Designing a nanobody against an X8 domain-containing protein

The target is an X8 domain-containing protein from flowering plants (Mesangiospermae): MCKHLSFFLLLFSFISGGTLMKINGQKTWCIAKPSSDQATLLTNINYACSKVDCQIIQKGCPCFNPDNLINHASIAMNLYYQSMGRNVWNCDFKGSGLIVITDPSYGNCLYV

The starting binder is a nanobody (VHH): QVQLQESGGGLVQAGGSLRLSCTTSGFTSRATLSSWFRQAPGEEREFVGAILSISDHTDYADSVKGRFTISRDNAKNTFYLQMNSLKTEDTAVYYCAKASGKDPVSSLKAYDYWGQGTQVTVSS

Numbering is sequential along each chain, not by an antibody scheme. The site is mostly helical and centres on the target helix bearing Gln38, Ala39, Leu42, Thr43, Asn46 and Tyr47. The binder's CDR1 and CDR3 loops meet at target Asn46, while CDR2 reaches from this helix to target Ile57, Leu69 and His72.

All structures and binding outcomes here are computed, not measured. Each trial mutates the template, meaning the best binder so far.

1. Glycine 101 to leucine changes a CDR3 residue whose backbone hydrogen bonds to target Asn46. Put simply, the mutation is predicted to make the binder stick less tightly, and it is dropped. The mutant cannot be placed reliably on the target, so we can only suppose that the loop needs glycine's small size or flexibility.

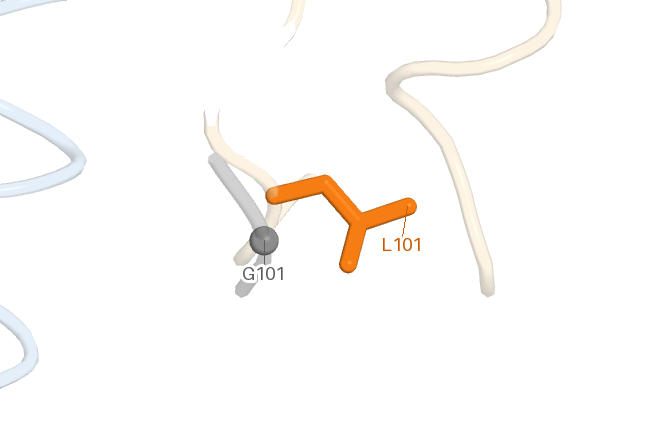
Glycine 101 to leucine, with the old residue gray and the new one orange; target residues, blue in close-ups, are here too distant to be drawn. Dashes in these pictures mark polar contacts in a single prediction; the text goes by what most predictions agree on, which may be fewer bonds.

2. Leucine 33 to valine in CDR1 comes with aspartate 59 to proline in CDR2. The leucine rests against target Asn46, and the aspartate against target Gln38, Ala39 and Leu42. Relative to the template, predicted binding deteriorates sharply, and neither is kept. No dependable complex emerges. Proline may distort the backbone, but this trial cannot divide the blame.

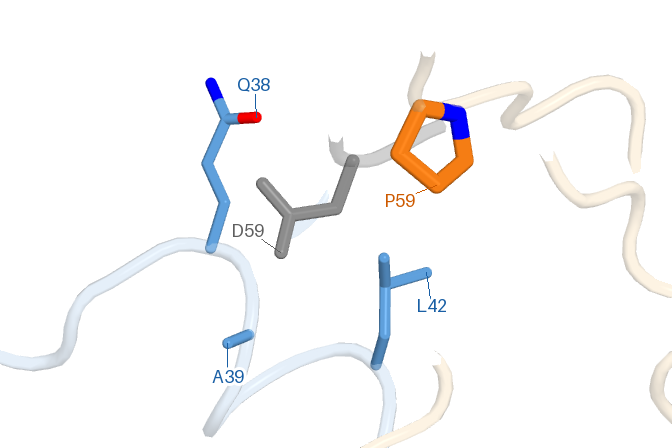
Aspartate 59 to proline, with target Gln38, Ala39 and Leu42.

3. This trial combines leucine 33 to isoleucine, leucine 52 to glycine and glycine 101 to threonine. Binder Leu33 and Gly101 contact target Asn46, while Leu52 in CDR2 covers target Leu42 and Ile45. The predicted outcome is a large loss of affinity, so the template stands. The binding mode becomes uncertain. Removing the hydrophobic side chain at 52 is one plausible cause among several.

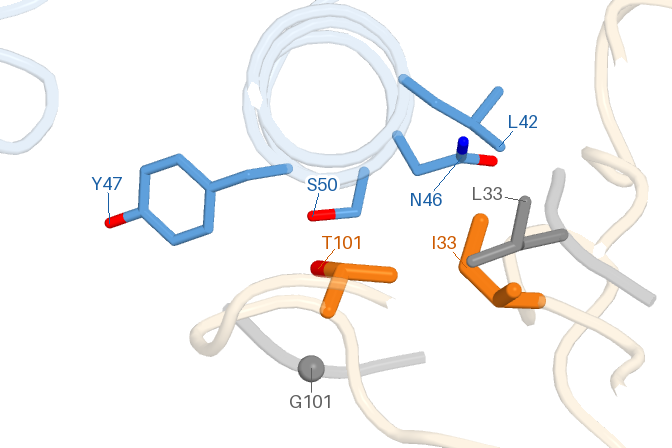
Glycine 101 to threonine and leucine 33 to isoleucine, with target Leu42, Asn46, Tyr47 and Ser50.

4. Leucine 33 to serine alone replaces the side chain lying against target Asn46. Checked in silico, it looks like a downgrade and is discarded. There is no trustworthy structure to inspect, but a small polar residue probably cannot supply leucine's packing.

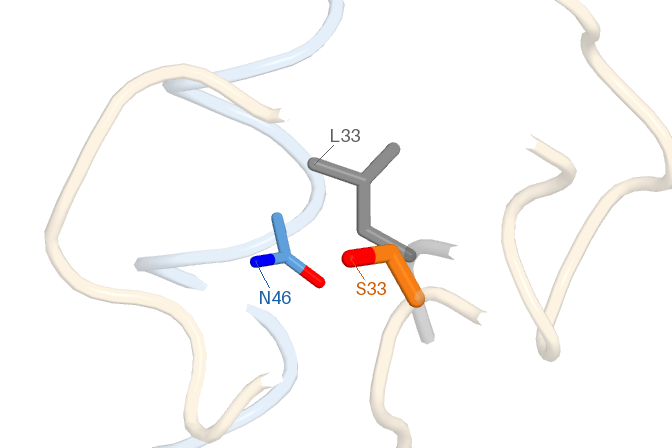
Leucine 33 to serine, with target Asn46.

5. Aspartate 59 to arginine reverses a charge beside target Gln38, Ala39 and Leu42. If it is applied, binding is expected to stay about flat, so the template keeps aspartate. Arginine touches the same residues. None is charged, which may explain the indifference.

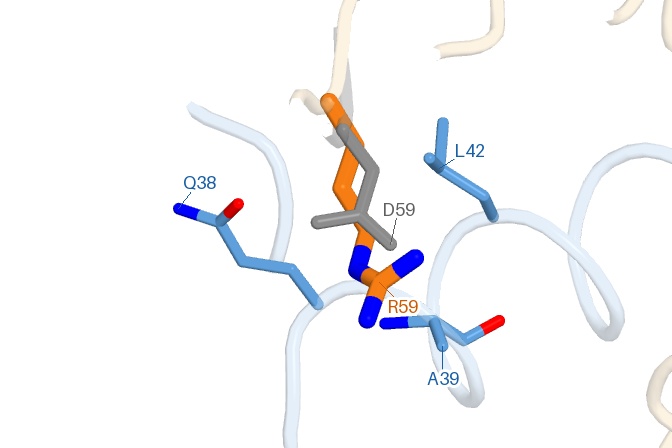
Aspartate 59 to arginine, with target Gln38, Ala39 and Leu42.

6. Valine 105 to isoleucine enlarges a CDR3 residue that sits on target Ala39, Leu42 and Thr43, with a backbone hydrogen bond to the last. Put simply, the modelled binder sticks more tightly, and it becomes the template. Isoleucine keeps the packing partners, though not the hydrogen bond. Its extra carbon probably fills this largely nonpolar patch better.

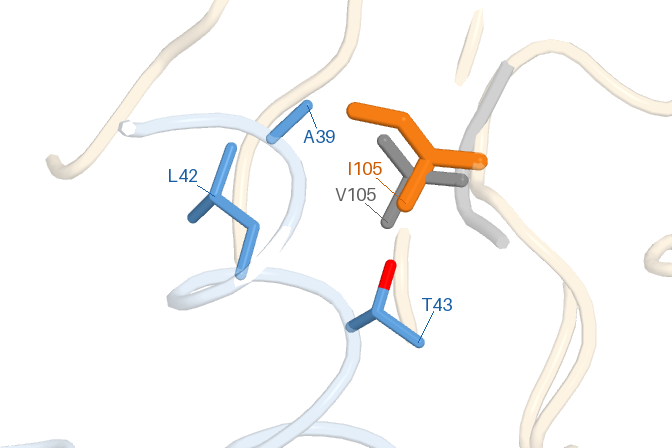
Valine 105 to isoleucine, with target Ala39, Leu42 and Thr43.

7. Leucine 33 to valine is now tried alone. In this template, the leucine both packs against target Asn46 and hydrogen bonds to it through the backbone. Predicted binding deteriorates relative to the template, and leucine stays. Valine retains the packing without the bond, and binder Leu52 loses touch with the same asparagine. Binder Ile105 regains its bond to target Thr43 but leaves Ala39. The shorter, branched side chain seems to unsettle the fit around target Asn46.

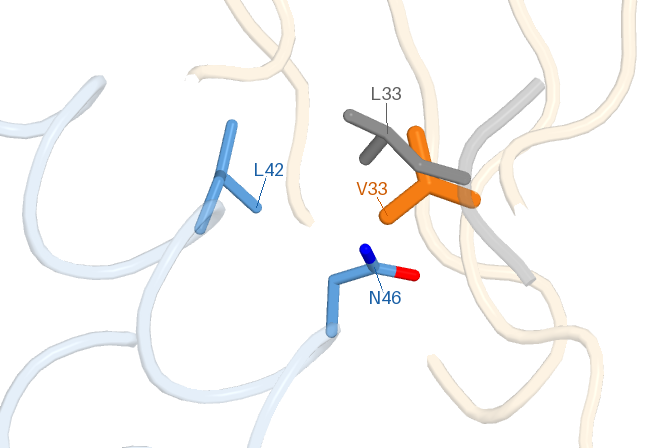
Leucine 33 to valine, with target Leu42 and Asn46.

8. Alanine 99 to glutamate alters a CDR3 residue that only grazes target Asn46. The predicted outcome is a loss of affinity, and alanine is retained. Yet glutamate hydrogen bonds to that asparagine, and binder Asp59 gains contact with target Leu42. The contacts do not explain the loss, though partly burying a charge may cost more than the bond returns.

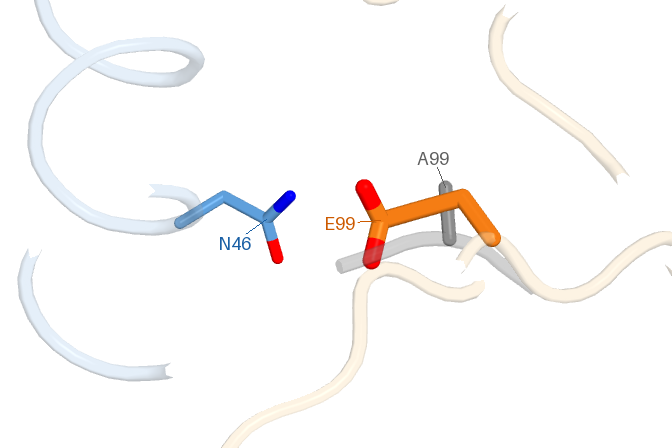
Alanine 99 to glutamate, with target Asn46.

9. Histidine 57 to methionine replaces a CDR2 ring that lies against target Asn68, Leu69 and His72 and hydrogen bonds to the last. Checked in silico, this looks like a major downgrade and is rejected. The prediction settles on no clear complex. A flexible chain may be a poor substitute for a flat, rigid ring.

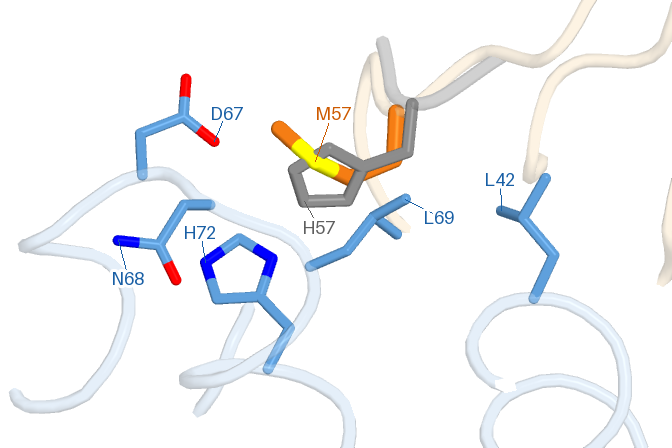
Histidine 57 to methionine, with target Leu42, Asp67, Asn68, Leu69 and His72.

10. Serine 55 to threonine adds a methyl group to a CDR2 residue with no consistent target contact. With it applied, binding is expected to go up, and it joins the template. Threonine packs against target Ile57, a hydrophobic gain that apparently outweighs binder Ile105 slipping off target Leu42.

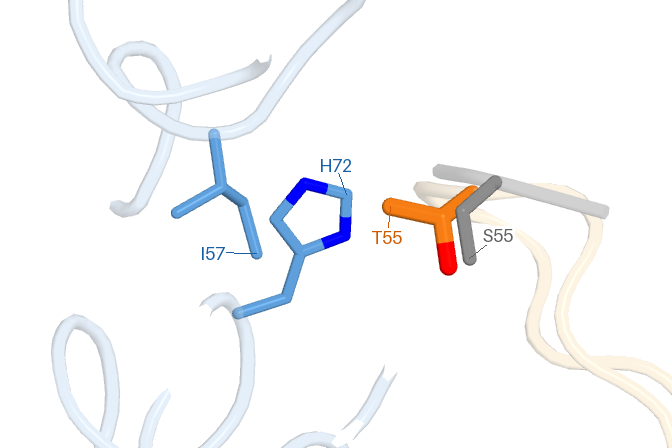
Serine 55 to threonine, with target Ile57 and His72.

11. Arginine 30 to asparagine, alanine 99 to glycine and serine 100 to aspartate come together. The CDR1 arginine touches target Val52 and hydrogen bonds to its backbone, while the two CDR3 residues merely brush target Asn46. Put simply, the binder is predicted to stick much as before, and the template is unchanged. Binder Asn30 disengages, but the Gly99 backbone bonds to target Asn46, Asp100 meets target Ser50, and Ile105 returns to target Leu42. Gains and losses may cancel.

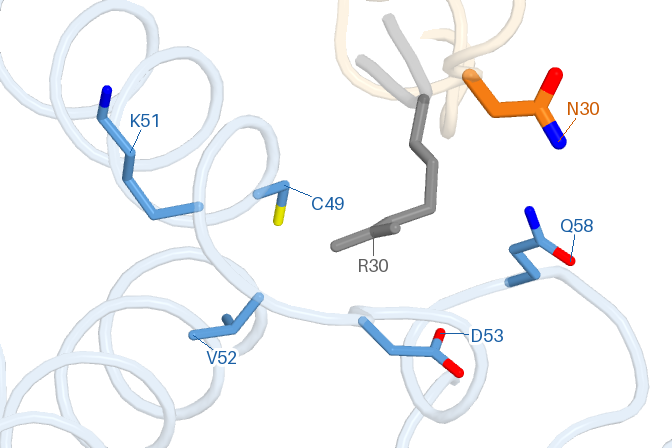
Arginine 30 to asparagine, with target Cys49, Lys51, Val52, Asp53 and Gln58.

12. The mutations are threonine 32 to tyrosine in CDR1, with serine 100 to threonine and aspartate 103 to lysine in CDR3. In this template the old residues make only glancing contacts, the first two with target Asn46 and the third with target Thr43 and Lys94. Relative to the template, predicted binding improves, and all three are carried forward. Binder Tyr32 makes a backbone hydrogen bond to target Asn46 and takes over from binder Ala31 against target Cys49, while binder Thr55 reaches target His72. The new CDR3 residues remain marginal, so tyrosine is the likeliest contributor, although no trial isolates it.

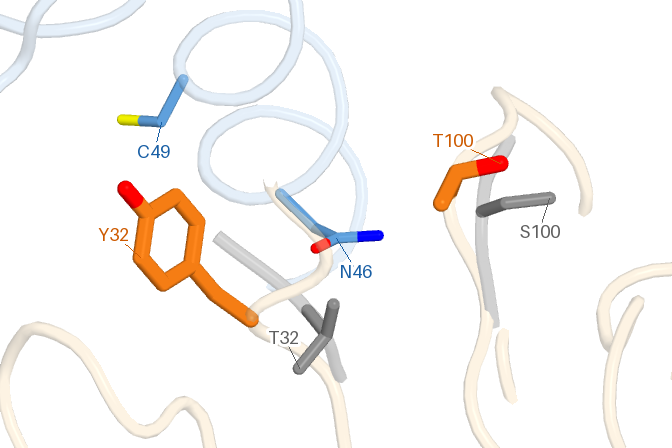
Threonine 32 to tyrosine and serine 100 to threonine, with target Asn46 and Cys49.

13. Leucine 33 to valine returns, now next to binder Tyr32. The leucine still has its packing and backbone bond with target Asn46. Checked in silico, the mutation looks like a severe downgrade and is dropped. Valine preserves both interactions, and binder Ile105 gains target Leu42, but binder Leu52 again parts from target Asn46. Leucine may support its neighbours, though the contacts hardly account for so large an effect.

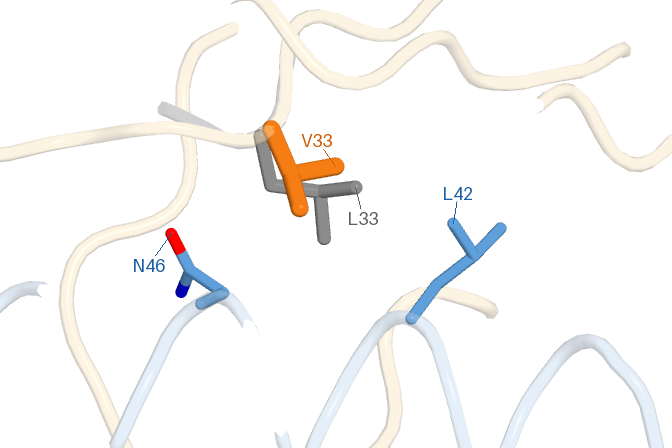
Leucine 33 to valine, with target Leu42 and Asn46.

14. Leucine 33 to threonine accompanies aspartate 59 to tyrosine and, in CDR3, lysine 102 to asparagine. The old residues contact target Asn46, Gln38 and Tyr47, respectively. If these are applied, binding is expected to fall steeply, so none is kept. Binder Thr33 trades packing for another hydrogen bond to target Asn46, Tyr59 spreads over target Gln38, Ala39 and Leu42, and Asn102 holds target Tyr47. Among other shifts, binder Tyr32 leaves target Cys49 and binder Leu52 leaves target Asn46. Earlier trials make position 33 the main suspect without clearing the others.

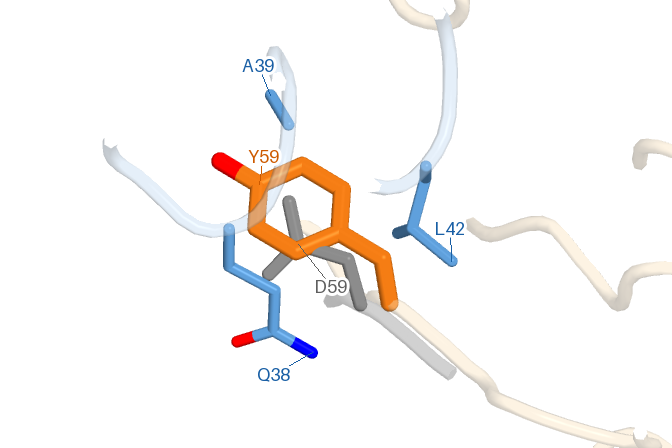
Aspartate 59 to tyrosine, with target Gln38, Ala39 and Leu42.

15. This trial combines histidine 57 to leucine, lysine 102 to tyrosine and isoleucine 105 to valine. The histidine touches target Asn68 and Leu69 and bonds to His72, the lysine lies on target Tyr47, and the isoleucine on target Ala39. Put simply, the modelled binder sticks far less tightly, and the template stands. Binder Tyr102 contacts target Thr43, Asn44, Tyr47, Phe93 and Lys94, with new hydrogen bonds, and binder Val105 adds target Leu42 and a backbone bond to Thr43. Binder Leu57, however, keeps only target Leu69. Losing the ring and undoing trial 6 may outweigh all the added contacts.

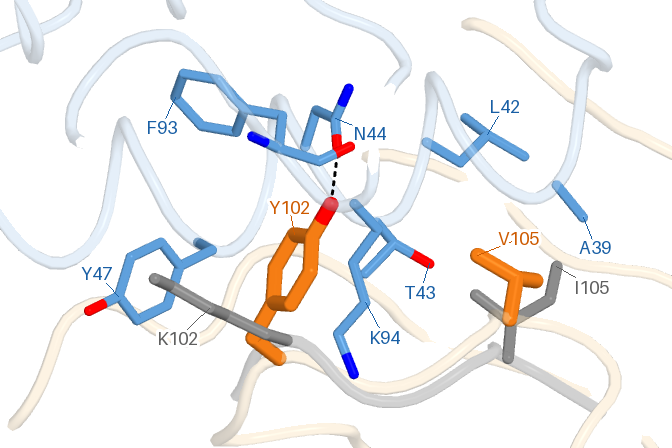
Lysine 102 to tyrosine and isoleucine 105 to valine, with target Ala39, Leu42, Thr43, Asn44, Tyr47, Phe93 and Lys94.

16. Serine 29 to phenylalanine in CDR1 is paired with proline 104 to valine in CDR3. The serine has no stable target partner, and the proline skims target Thr43. Relative to the template, predicted binding is essentially unchanged, and neither is adopted. Binder Ile105 picks up target Leu42, but the new residues are as peripheral as the old, which probably explains the tolerance.

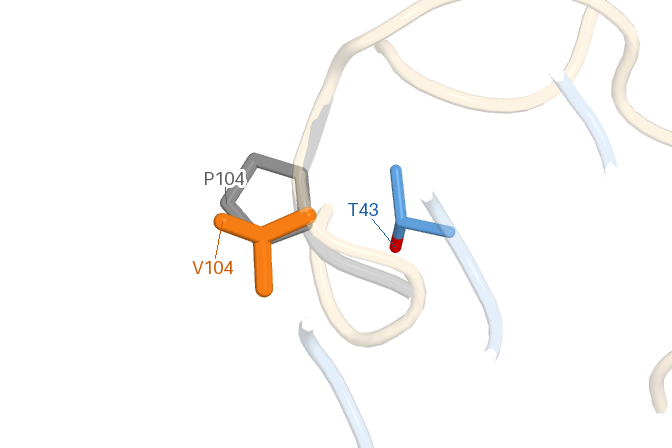
Proline 104 to valine, with target Thr43.

17. Serine 29 to phenylalanine now comes with histidine 57 to tryptophan. The serine is still unengaged, while the histidine contacts target Asn68 and Leu69 and bonds to His72. The predicted outcome is a gain of affinity, and both enter the template. Binder Trp57 gives up that bond and lies across target Gln38, Leu42 and Leu69. Binder Asp59 replaces Thr58 in hydrogen bonding to target Gln38, and binder Ile105 recovers target Leu42 and its bond to Thr43. Binder Leu52 leaves target Asn46, so that loss is not always costly. Since binder Phe29 makes no lasting contact, the larger ring at 57 is the probable cause, though it is not tested alone.

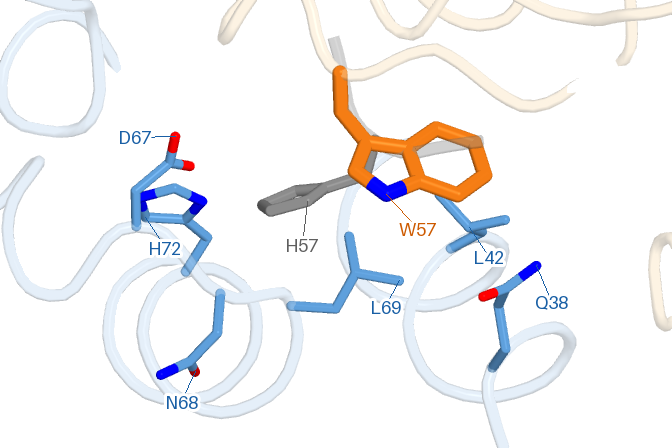
Histidine 57 to tryptophan, with target Gln38, Leu42, Asp67, Asn68, Leu69 and His72.

18. Tryptophan 57 to threonine changes the residue spanning target Gln38, Leu42 and Leu69. Checked in silico, it looks like a downgrade, and tryptophan stays. Threonine reaches both leucines but not the glutamine. Other CDR2 residues regain some contacts, while binder Ile105 loses its bond to target Thr43. A small side chain probably covers this surface less fully than a ring.

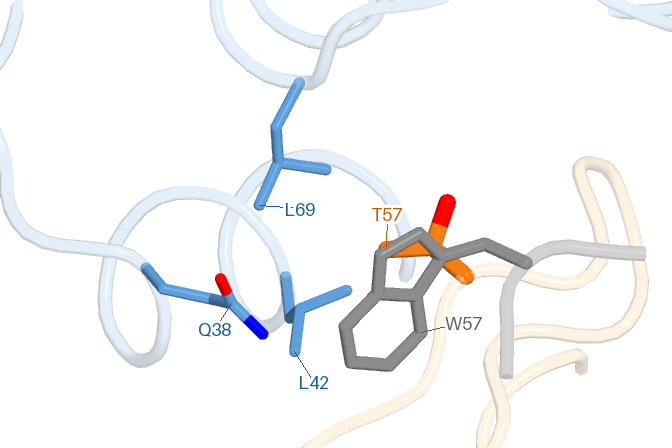
Tryptophan 57 to threonine, with target Gln38, Leu42 and Leu69.

The best design is the template from trial 17: QVQLQESGGGLVQAGGSLRLSCTTSGFTFRAYLSSWFRQAPGEEREFVGAILSITDWTDYADSVKGRFTISRDNAKNTFYLQMNSLKTEDTAVYYCAKATGKKPISSLKAYDYWGQGTQVTVSS

It differs from the start by Phe29, Tyr32, Thr55, Trp57, Thr100, Lys103 and Ile105. Its predicted binding is far better, and its interface is modelled with confidence.

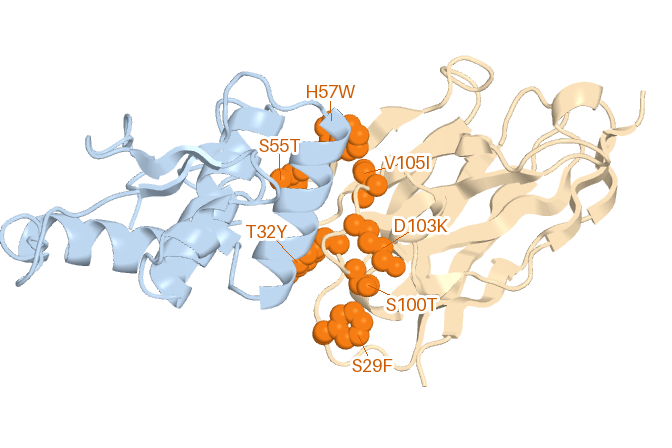
The final complex, with the target pale blue, the binder pale orange and the side chains that differ from the start as orange spheres.

Against this target, the predictions favor hydrogen bonds around Asn46, flanked by hydrophobic packing. The backbones of binder Tyr32, Leu33 and Ala99 supply those bonds. For packing, they favor leucine at binder position 33, isoleucine at 105 over target Ala39, Leu42 and Thr43, and threonine at 55 against target Ile57. Binder position 57 does best with an aromatic ring, with tryptophan bridging target Leu42 and Leu69. Binder Tyr32 on target Cys49, Leu52 on target Leu42 and Ile45, and Lys102 on target Tyr47 also carry the interface, although none is varied alone. Binder position 59 accepts either charge, and 29 and 104 appear tolerant.

The predictions argue against shortening binder Leu33, enlarging Gly101, putting glutamate at 99 or removing the ring at 57. Proline at 59 and glycine at 52 are also suspect, though seen only in combinations.